Client: A tryptophan sits among isoleucines and lysines in a largely helical site on my target, a Bacillaceae replication protein.

The target is: MAKYRMIQTNFWTNPIVSEEMTPEDKYFFLYLLTNPHTTQIGIYRITKKQMAFDTGYSIETIHSLMDRMDRHHDVIRYNPDTRELAIKNWGKYNLHKGGKPINDCIISELQEVQDTSLIPYI

The starting nanobody is: QVKLQESGGGLVQPGESLTLSCAVSVRIFKGIFVGWYRQAPGKQREMVASIITEGFRLYLDSVKGRFTVSRDNTKNTVKLQMNSLKPEDTAIYYCNALAGHGKGSQRYWGQGTQVTVSS

Predicted structure:
Amino acid sequence: MAKYRMIQTNFWTNPIVSEEMTPEDKYFFLYLLTNPHTTQIGIYRITKKQMAFDTGYSIETIHSLMDRMDRHHDVIRYNPDTRELAIKNWGKYNLHKGGKPINDCIISELQEVQDTSLIPYI
Amino acid sequence: QVKLQESGGGLVQPGESLTLSCAVSVRIFKGIFVGWYRQAPGKQREMVASIITEGFRLYLDSVKGRFTVSRDNTKNTVKLQMNSLKPEDTAIYYCNALAGHGKGSQRYWGQGTQVTVSS
Repeated sequence: MAKYRMIQTNFWTNPIVSEEMTPEDKYFFLYLLTNPHTTQIGIYRITKKQMAFDTGYSIETIHSLMDRMDRHHDVIRYNPDTRELAIKNWGKYNLHKGGKPINDCIISELQEVQDTSLIPYI
Repeated sequence: QVKLQESGGGLVQPGESLTLSCAVSVRIFKGIFVGWYRQAPGKQREMVASIITEGFRLYLDSVKGRFTVSRDNTKNTVKLQMNSLKPEDTAIYYCNALAGHGKGSQRYWGQGTQVTVSS
């Protein structure tokens, strides 16, 4: 699990975030970008139940926020069968250019992706 | 289900170039992640280059700047352009695909193509 995750300050200047997201949308999107389940590639496994536990929202609120992130804001994809979440354009937020250790980590994470149709979005 | 066939290997002199091609036989090429690996005699197989997205490509440090991986979705191929070849690039080169259909993914390997850079 990640010990920390840095976010670029251009999160706040993204027009979708600054102009279209409610405060709850912004909080939830920041949660999705920074929680301990995040990975180097921006595809990670998480349940909606875990999201509710971590954020303090009810499960029904999580369903609504997830739908807004996916359908309205178009910033994520979620496969409910494999429980995999992909952050669209993850490289805008956290991808690293790296040497062999980082490349090995990225390849290892990619090899664990169950729904490979998510990969083109990152 | 997914079949991979490498081509373009051969014998070249140091400093020359080769282009490897991986033909991917699959109904839906979208969502197939393809990378290039190589294995020299007595060594472990190592990742050489992978194309994740158009803007997200990985390279082994020793080939960075010399090799370029690209993807042609109209021909269902992934190519490895290898420039400024060196004797240490001598190996069998394999393409590898990671493909999933909803609930799981599986890795597929080609048969490999020999690249020999003689001195």

How should I read the variants?

Consultant: All structures and outcomes here are model predictions, untested by experiment. Each variant is compared with the parent, the best design so far. Numbering runs sequentially along each chain, without an antibody scheme.

Client: Would you expect F33T+T53R, in CDR1 and CDR2, to loosen the binder's hold?

Consultant: Yes, it is predicted to loosen. Binder Phe33 rests against target Leu110 and Ile119, whereas threonine only grazes Ile119. Arg53 keeps Thr53's contacts with target Pro120 and Ile122 and adds a hydrogen bond to the latter's backbone. Losing the aromatic ring may be costly, but neither replacement is isolated.

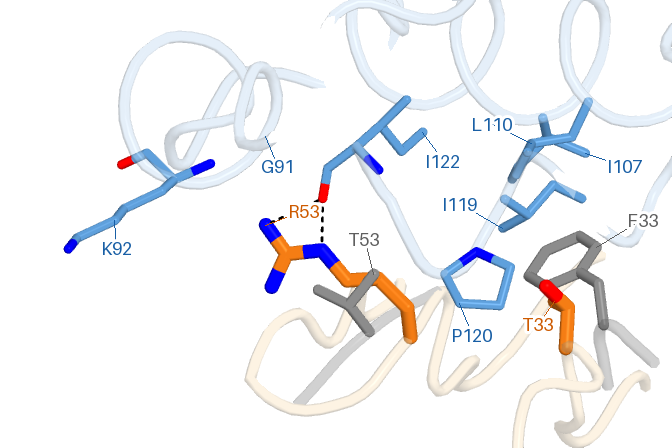
F33T+T53R near target Leu110, Ile119, Pro120 and Ile122, with old side chains gray, new ones orange and target residues blue. These views use one predicted model apiece and draw its polar contacts as dashes; a bond that most other predictions lack is treated as absent in the text.

Client: Weaker or stronger: the binder with F56V, in CDR2?

Consultant: Neither, as modelled, so the parent stays. Valine keeps phenylalanine's contact with target Leu95 and trades Ile106 for Gly91. A smaller hydrophobic group seems tolerable here.

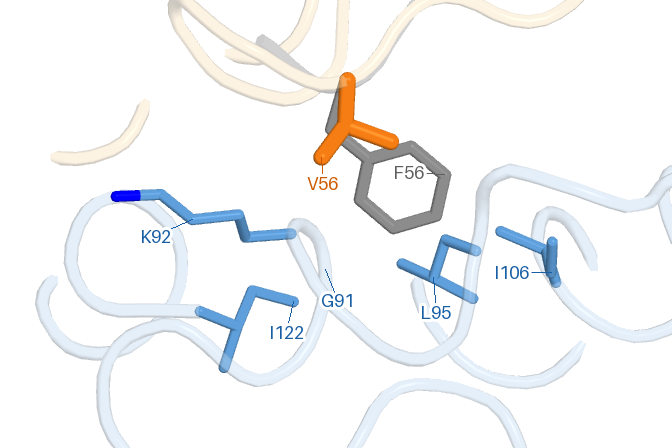
F56V with target Gly91, Leu95 and Ile106.

Client: Rate S105P, in CDR3: helps, hurts, or neutral?

Consultant: It helps predicted binding and is carried forward. Serine touches target Gln114 and hydrogen-bonds to the Val113 backbone; proline instead lies against Gln111 and Val113. Its ring may add nonpolar contact or steady the loop. Binder Phe56 also moves from target Leu95 to Gly91 and His96.

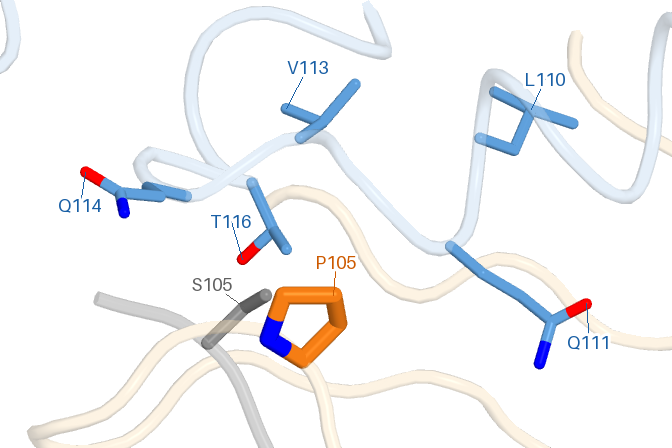
S105P with target Gln111, Val113 and Gln114.

Client: Would you expect P105L to loosen the hold?

Consultant: No, the computed hold is about the same, and proline stays. Leucine exchanges target Gln111 and Val113 for Leu110 and Thr116, while binder Phe33 leaves target Ile107 and Leu110 for Ile119. The gains and losses may cancel.

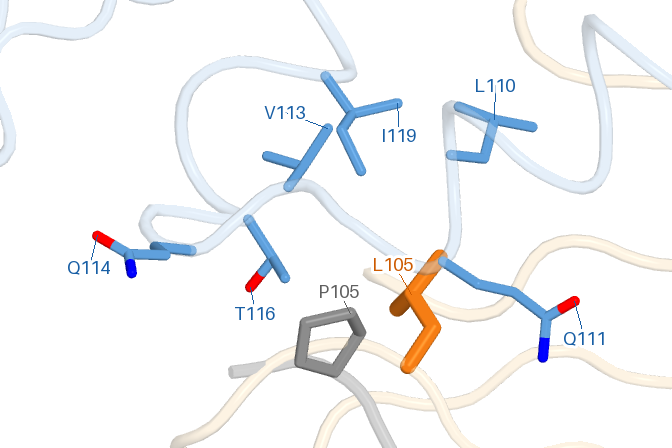
P105L with target Leu110, Gln111, Val113 and Thr116.

Client: Weaker or stronger: Y59H+P105L, spanning CDR2 and CDR3?

Consultant: Much stronger in the prediction, making this the new parent. The binder shifts position. Tyr59's backbone hydrogen bond to target Asn103 disappears, and histidine merely brushes Gly98. Leu105 meets target Leu110 and Gln111, bonding to Gln111 through its own backbone. Binder Tyr37 now hydrogen-bonds to target Asn103, while binder Lys30 and Phe33 gain target Pro120 and Ile106, respectively.

Since P105L alone is neutral, Y59H appears to matter, perhaps by favoring the new pose. Whether it would help without leucine is unknown.

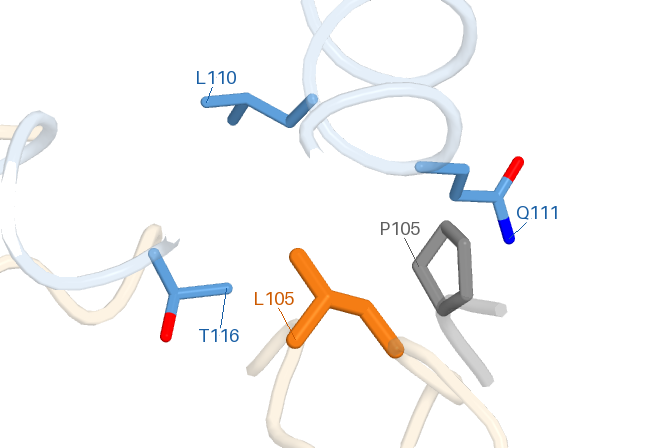
P105L with target Leu110, Gln111 and Thr116, the old binder overlaid on the new pose.

Client: Rate G55S, in CDR2: helps, hurts, or neutral?

Consultant: It hurts modelled binding badly. Glycine skims target Gly91 and Lys92; serine presses against Lys92, and the binder moves. Its Lys30 loses target Pro120, and its Phe33 yields target Ile106 and Ile107 to binder Leu58. The parent's pose may need glycine's small size or backbone freedom.

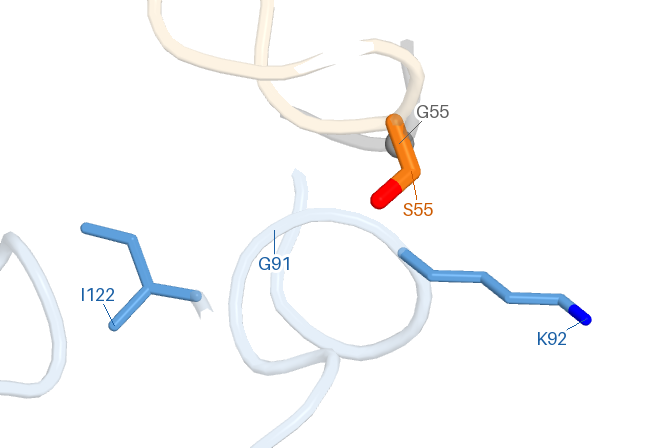
G55S with target Gly91, Lys92 and Ile122.

Client: Would you expect T53I to loosen the hold?

Consultant: Yes, a large loosening is predicted. Threonine contacts target Pro120 and Ile122, but isoleucine keeps only Ile122. The pose changes, and binder Tyr37 loses its bond to target Asn103, though CDR3 gains contacts. Extra bulk in place of a hydroxyl seems to fit poorly, even among hydrophobic neighbors.

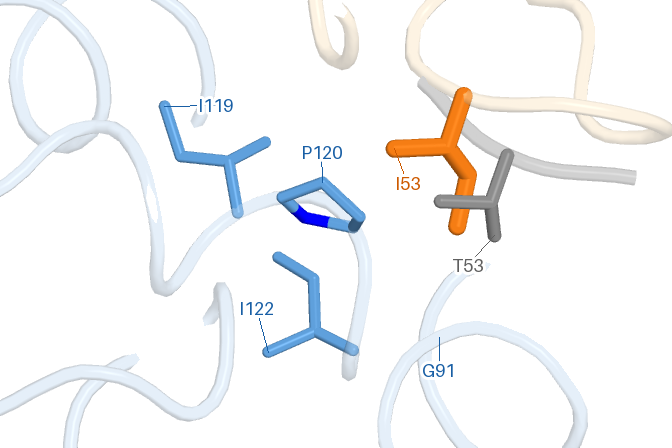
T53I with target Ile119, Pro120 and Ile122.

Client: Weaker or stronger: the binder with G55Q?

Consultant: Far weaker, as computed. Like glycine, glutamine only skirts target Gly91 and Lys92, adding a faint touch on Asn89. The binder shifts and sheds the same Lys30 and Phe33 contacts as with serine, again suggesting that this spot suits glycine.

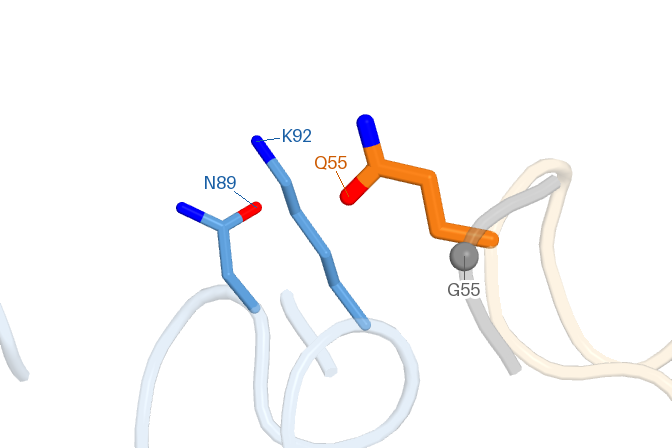
G55Q with target Asn89 and Lys92.

Client: How do you rate G31R, in CDR1?

Consultant: It hurts predicted binding greatly. Glycine lightly touches target Ile119 and Pro120, while arginine reaches Thr116 and Ser117. Binder Lys30 loses target Pro120, and binder Phe33 loses target Ile106 and Ile107. The new contacts apparently cannot repay that disruption.

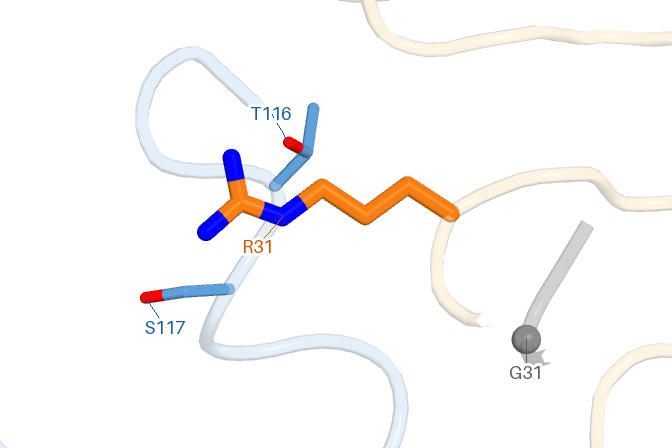
G31R with target Thr116 and Ser117, the old binder overlaid on the new pose.

Client: Would you expect G31I to loosen the hold?

Consultant: Yes, sharply, in the model. Isoleucine gives up glycine's light touches and finds no lasting partner. Binder Lys30, Phe33 and Tyr37 lose target Pro120, Ile106 and Asn103, respectively. A branched side chain may distort the loop.

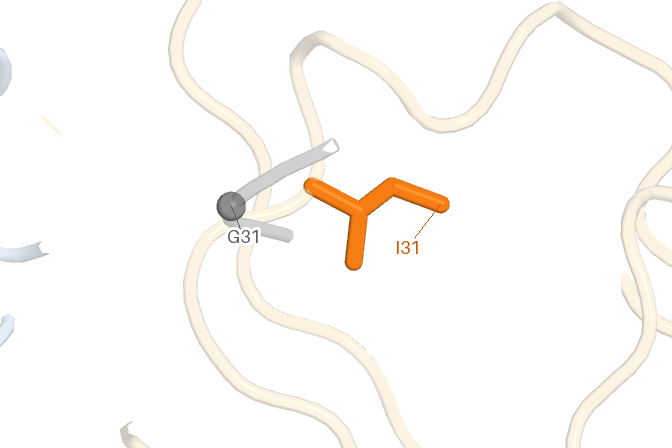
G31I, with the old binder overlaid on the new pose and no target residue close enough to draw.

Client: Weaker or stronger: the binder with G31Y?

Consultant: Weaker by prediction, though less severely. Tyrosine also lacks a steady target partner, but other contacts persist, so they do not really explain the drop. All three replacements suggest that the loop prefers glycine's compactness or flexibility.

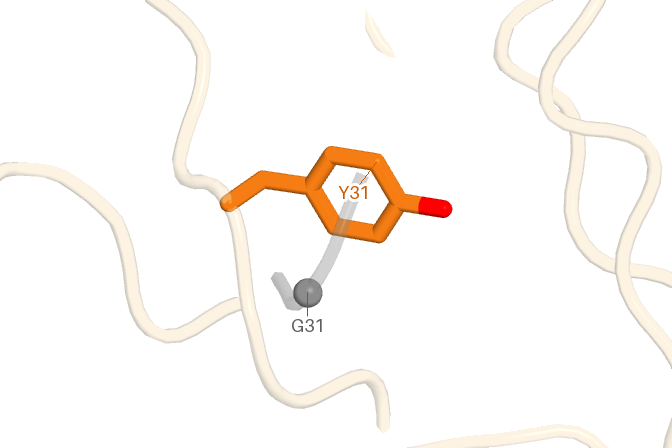
G31Y, with the old binder superimposed on the new pose and no target residue within drawing range.

Client: Rate R107L, in CDR3: helps, hurts, or neutral?

Consultant: It helps computed binding and joins the parent. Binder Arg107 hardly reaches target Ile107, whereas leucine settles against it, with no contact changes elsewhere. A nonpolar side chain probably suits that hydrophobic helix surface better than a charged one.

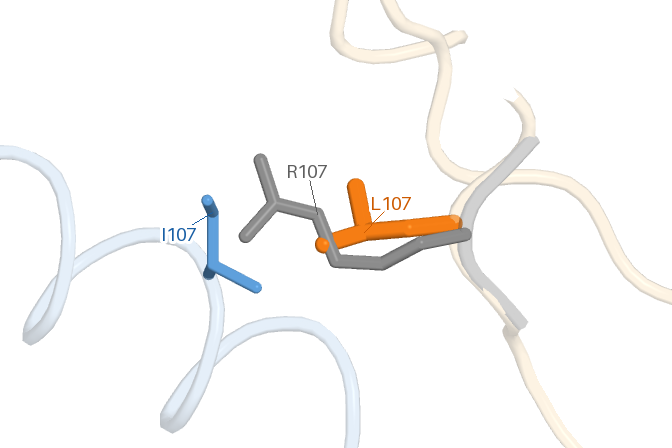
R107L with target Ile107.

Client: Would you expect S50D+L105V, in CDR2 and CDR3, to loosen the hold?

Consultant: Yes, the predicted hold is far looser. Binder Ser50 hydrogen-bonds to target Asn103, which aspartate only grazes. Val105 loses leucine's contact with target Leu110 and its backbone bond to Gln111. Binder Phe56 and Leu58 also lose contacts. An awkwardly placed charge or a shorter reach could be responsible; this variant cannot separate them.

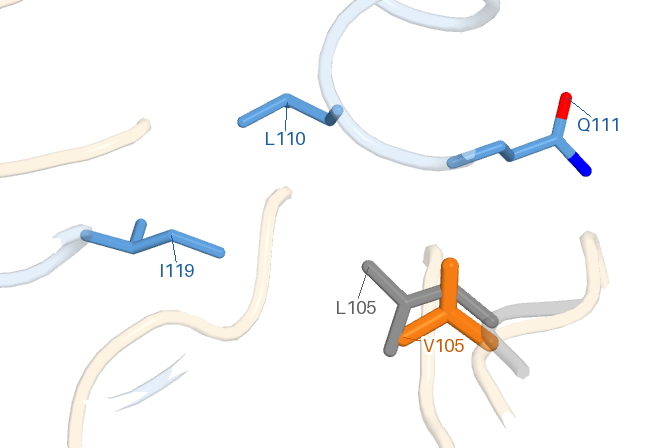
L105V with target Leu110, Gln111 and Ile119.

Client: Weaker or stronger: the binder with T53E?

Consultant: Much weaker, as modelled. In this parent, Thr53 nestles against target Pro120 and Ile122 and hydrogen-bonds to the Ile122 backbone. Glutamate retains only a glancing touch on Pro120, and binder Leu107 parts from target Ile107. A longer, negative side chain probably suits this nonpolar spot poorly.

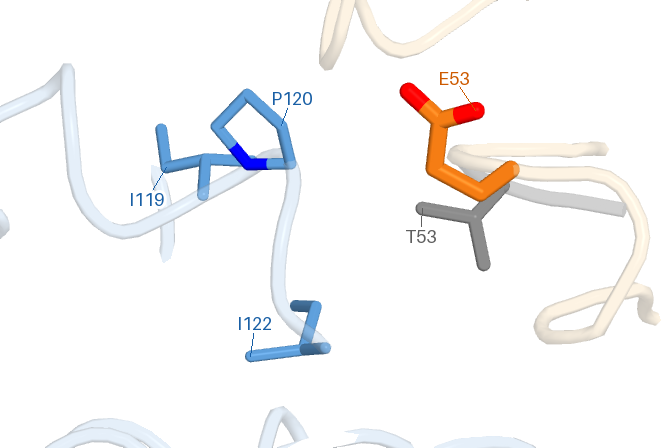
T53E with target Ile119, Pro120 and Ile122.

Client: How do you rate R57Y, in CDR2?

Consultant: It hurts expected binding severely. Arginine just brushes target His96, and tyrosine makes no stable contact, which hardly explains so large a loss. The effect may be indirect: binder Phe33, Tyr37 and Met47 lose target Ile106, Asn103 and Gly99, respectively.

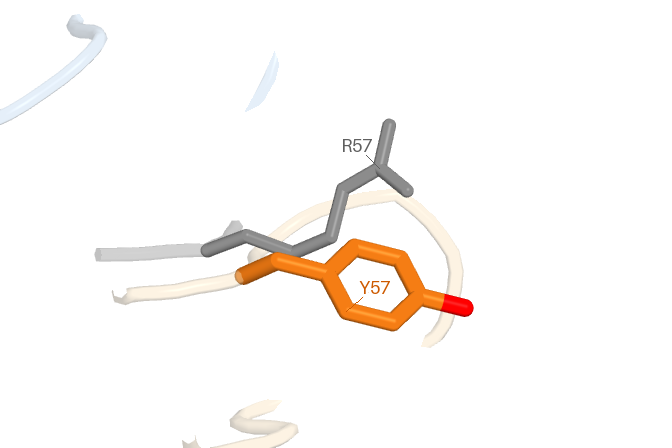
R57Y, with no target residue near enough to show.

Client: Which design comes out best overall?

Consultant: The one carrying Y59H+S105L+R107L, with position 105 reached by way of proline. It is predicted to bind far better than the start, and its interface is modelled with confidence.

Its sequence is: QVKLQESGGGLVQPGESLTLSCAVSVRIFKGIFVGWYRQAPGKQREMVASIITEGFRLHLDSVKGRFTVSRDNTKNTVKLQMNSLKPEDTAIYYCNALAGHGKGLQLYWGQGTQVTVSS

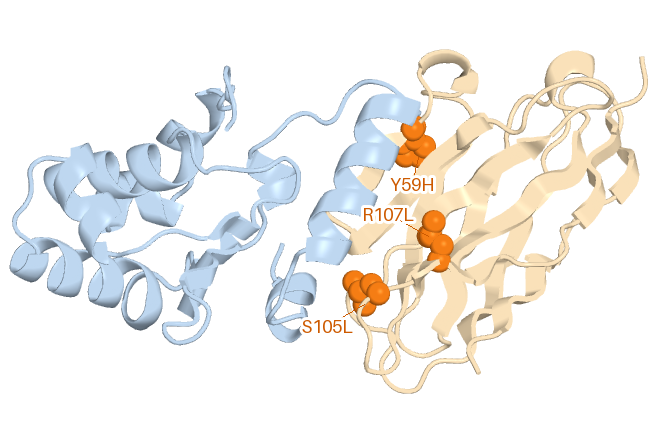
The whole final complex, with the target pale blue, the binder pale orange and the side chains of Y59H+S105L+R107L as orange spheres.

Client: What does this target want from a binder?

Consultant: The predictions favor hydrophobic cover for target Ile106, Ile107 and Leu110, supplied by binder Phe33, Ile52, Leu98, Leu105 and Leu107. Binder Phe56 lies against target Trp90 and its neighbors, although valine is tolerated in the starting design, and binder Leu58 covers target His96, Lys97 and Ile102.

They also favor uncharged hydrogen-bonding groups: binder Tyr37 and Ser50 for target Asn103, and compact Thr53 for the target's Ile122 backbone. In the binder, His59 paired with Leu105 is preferred, as is keeping Gly31, Gly55 and Arg57, despite how little those three touch. The predictions argue against adding side chains at those glycines, putting tyrosine at 57, or replacing Thr53 with isoleucine or glutamate.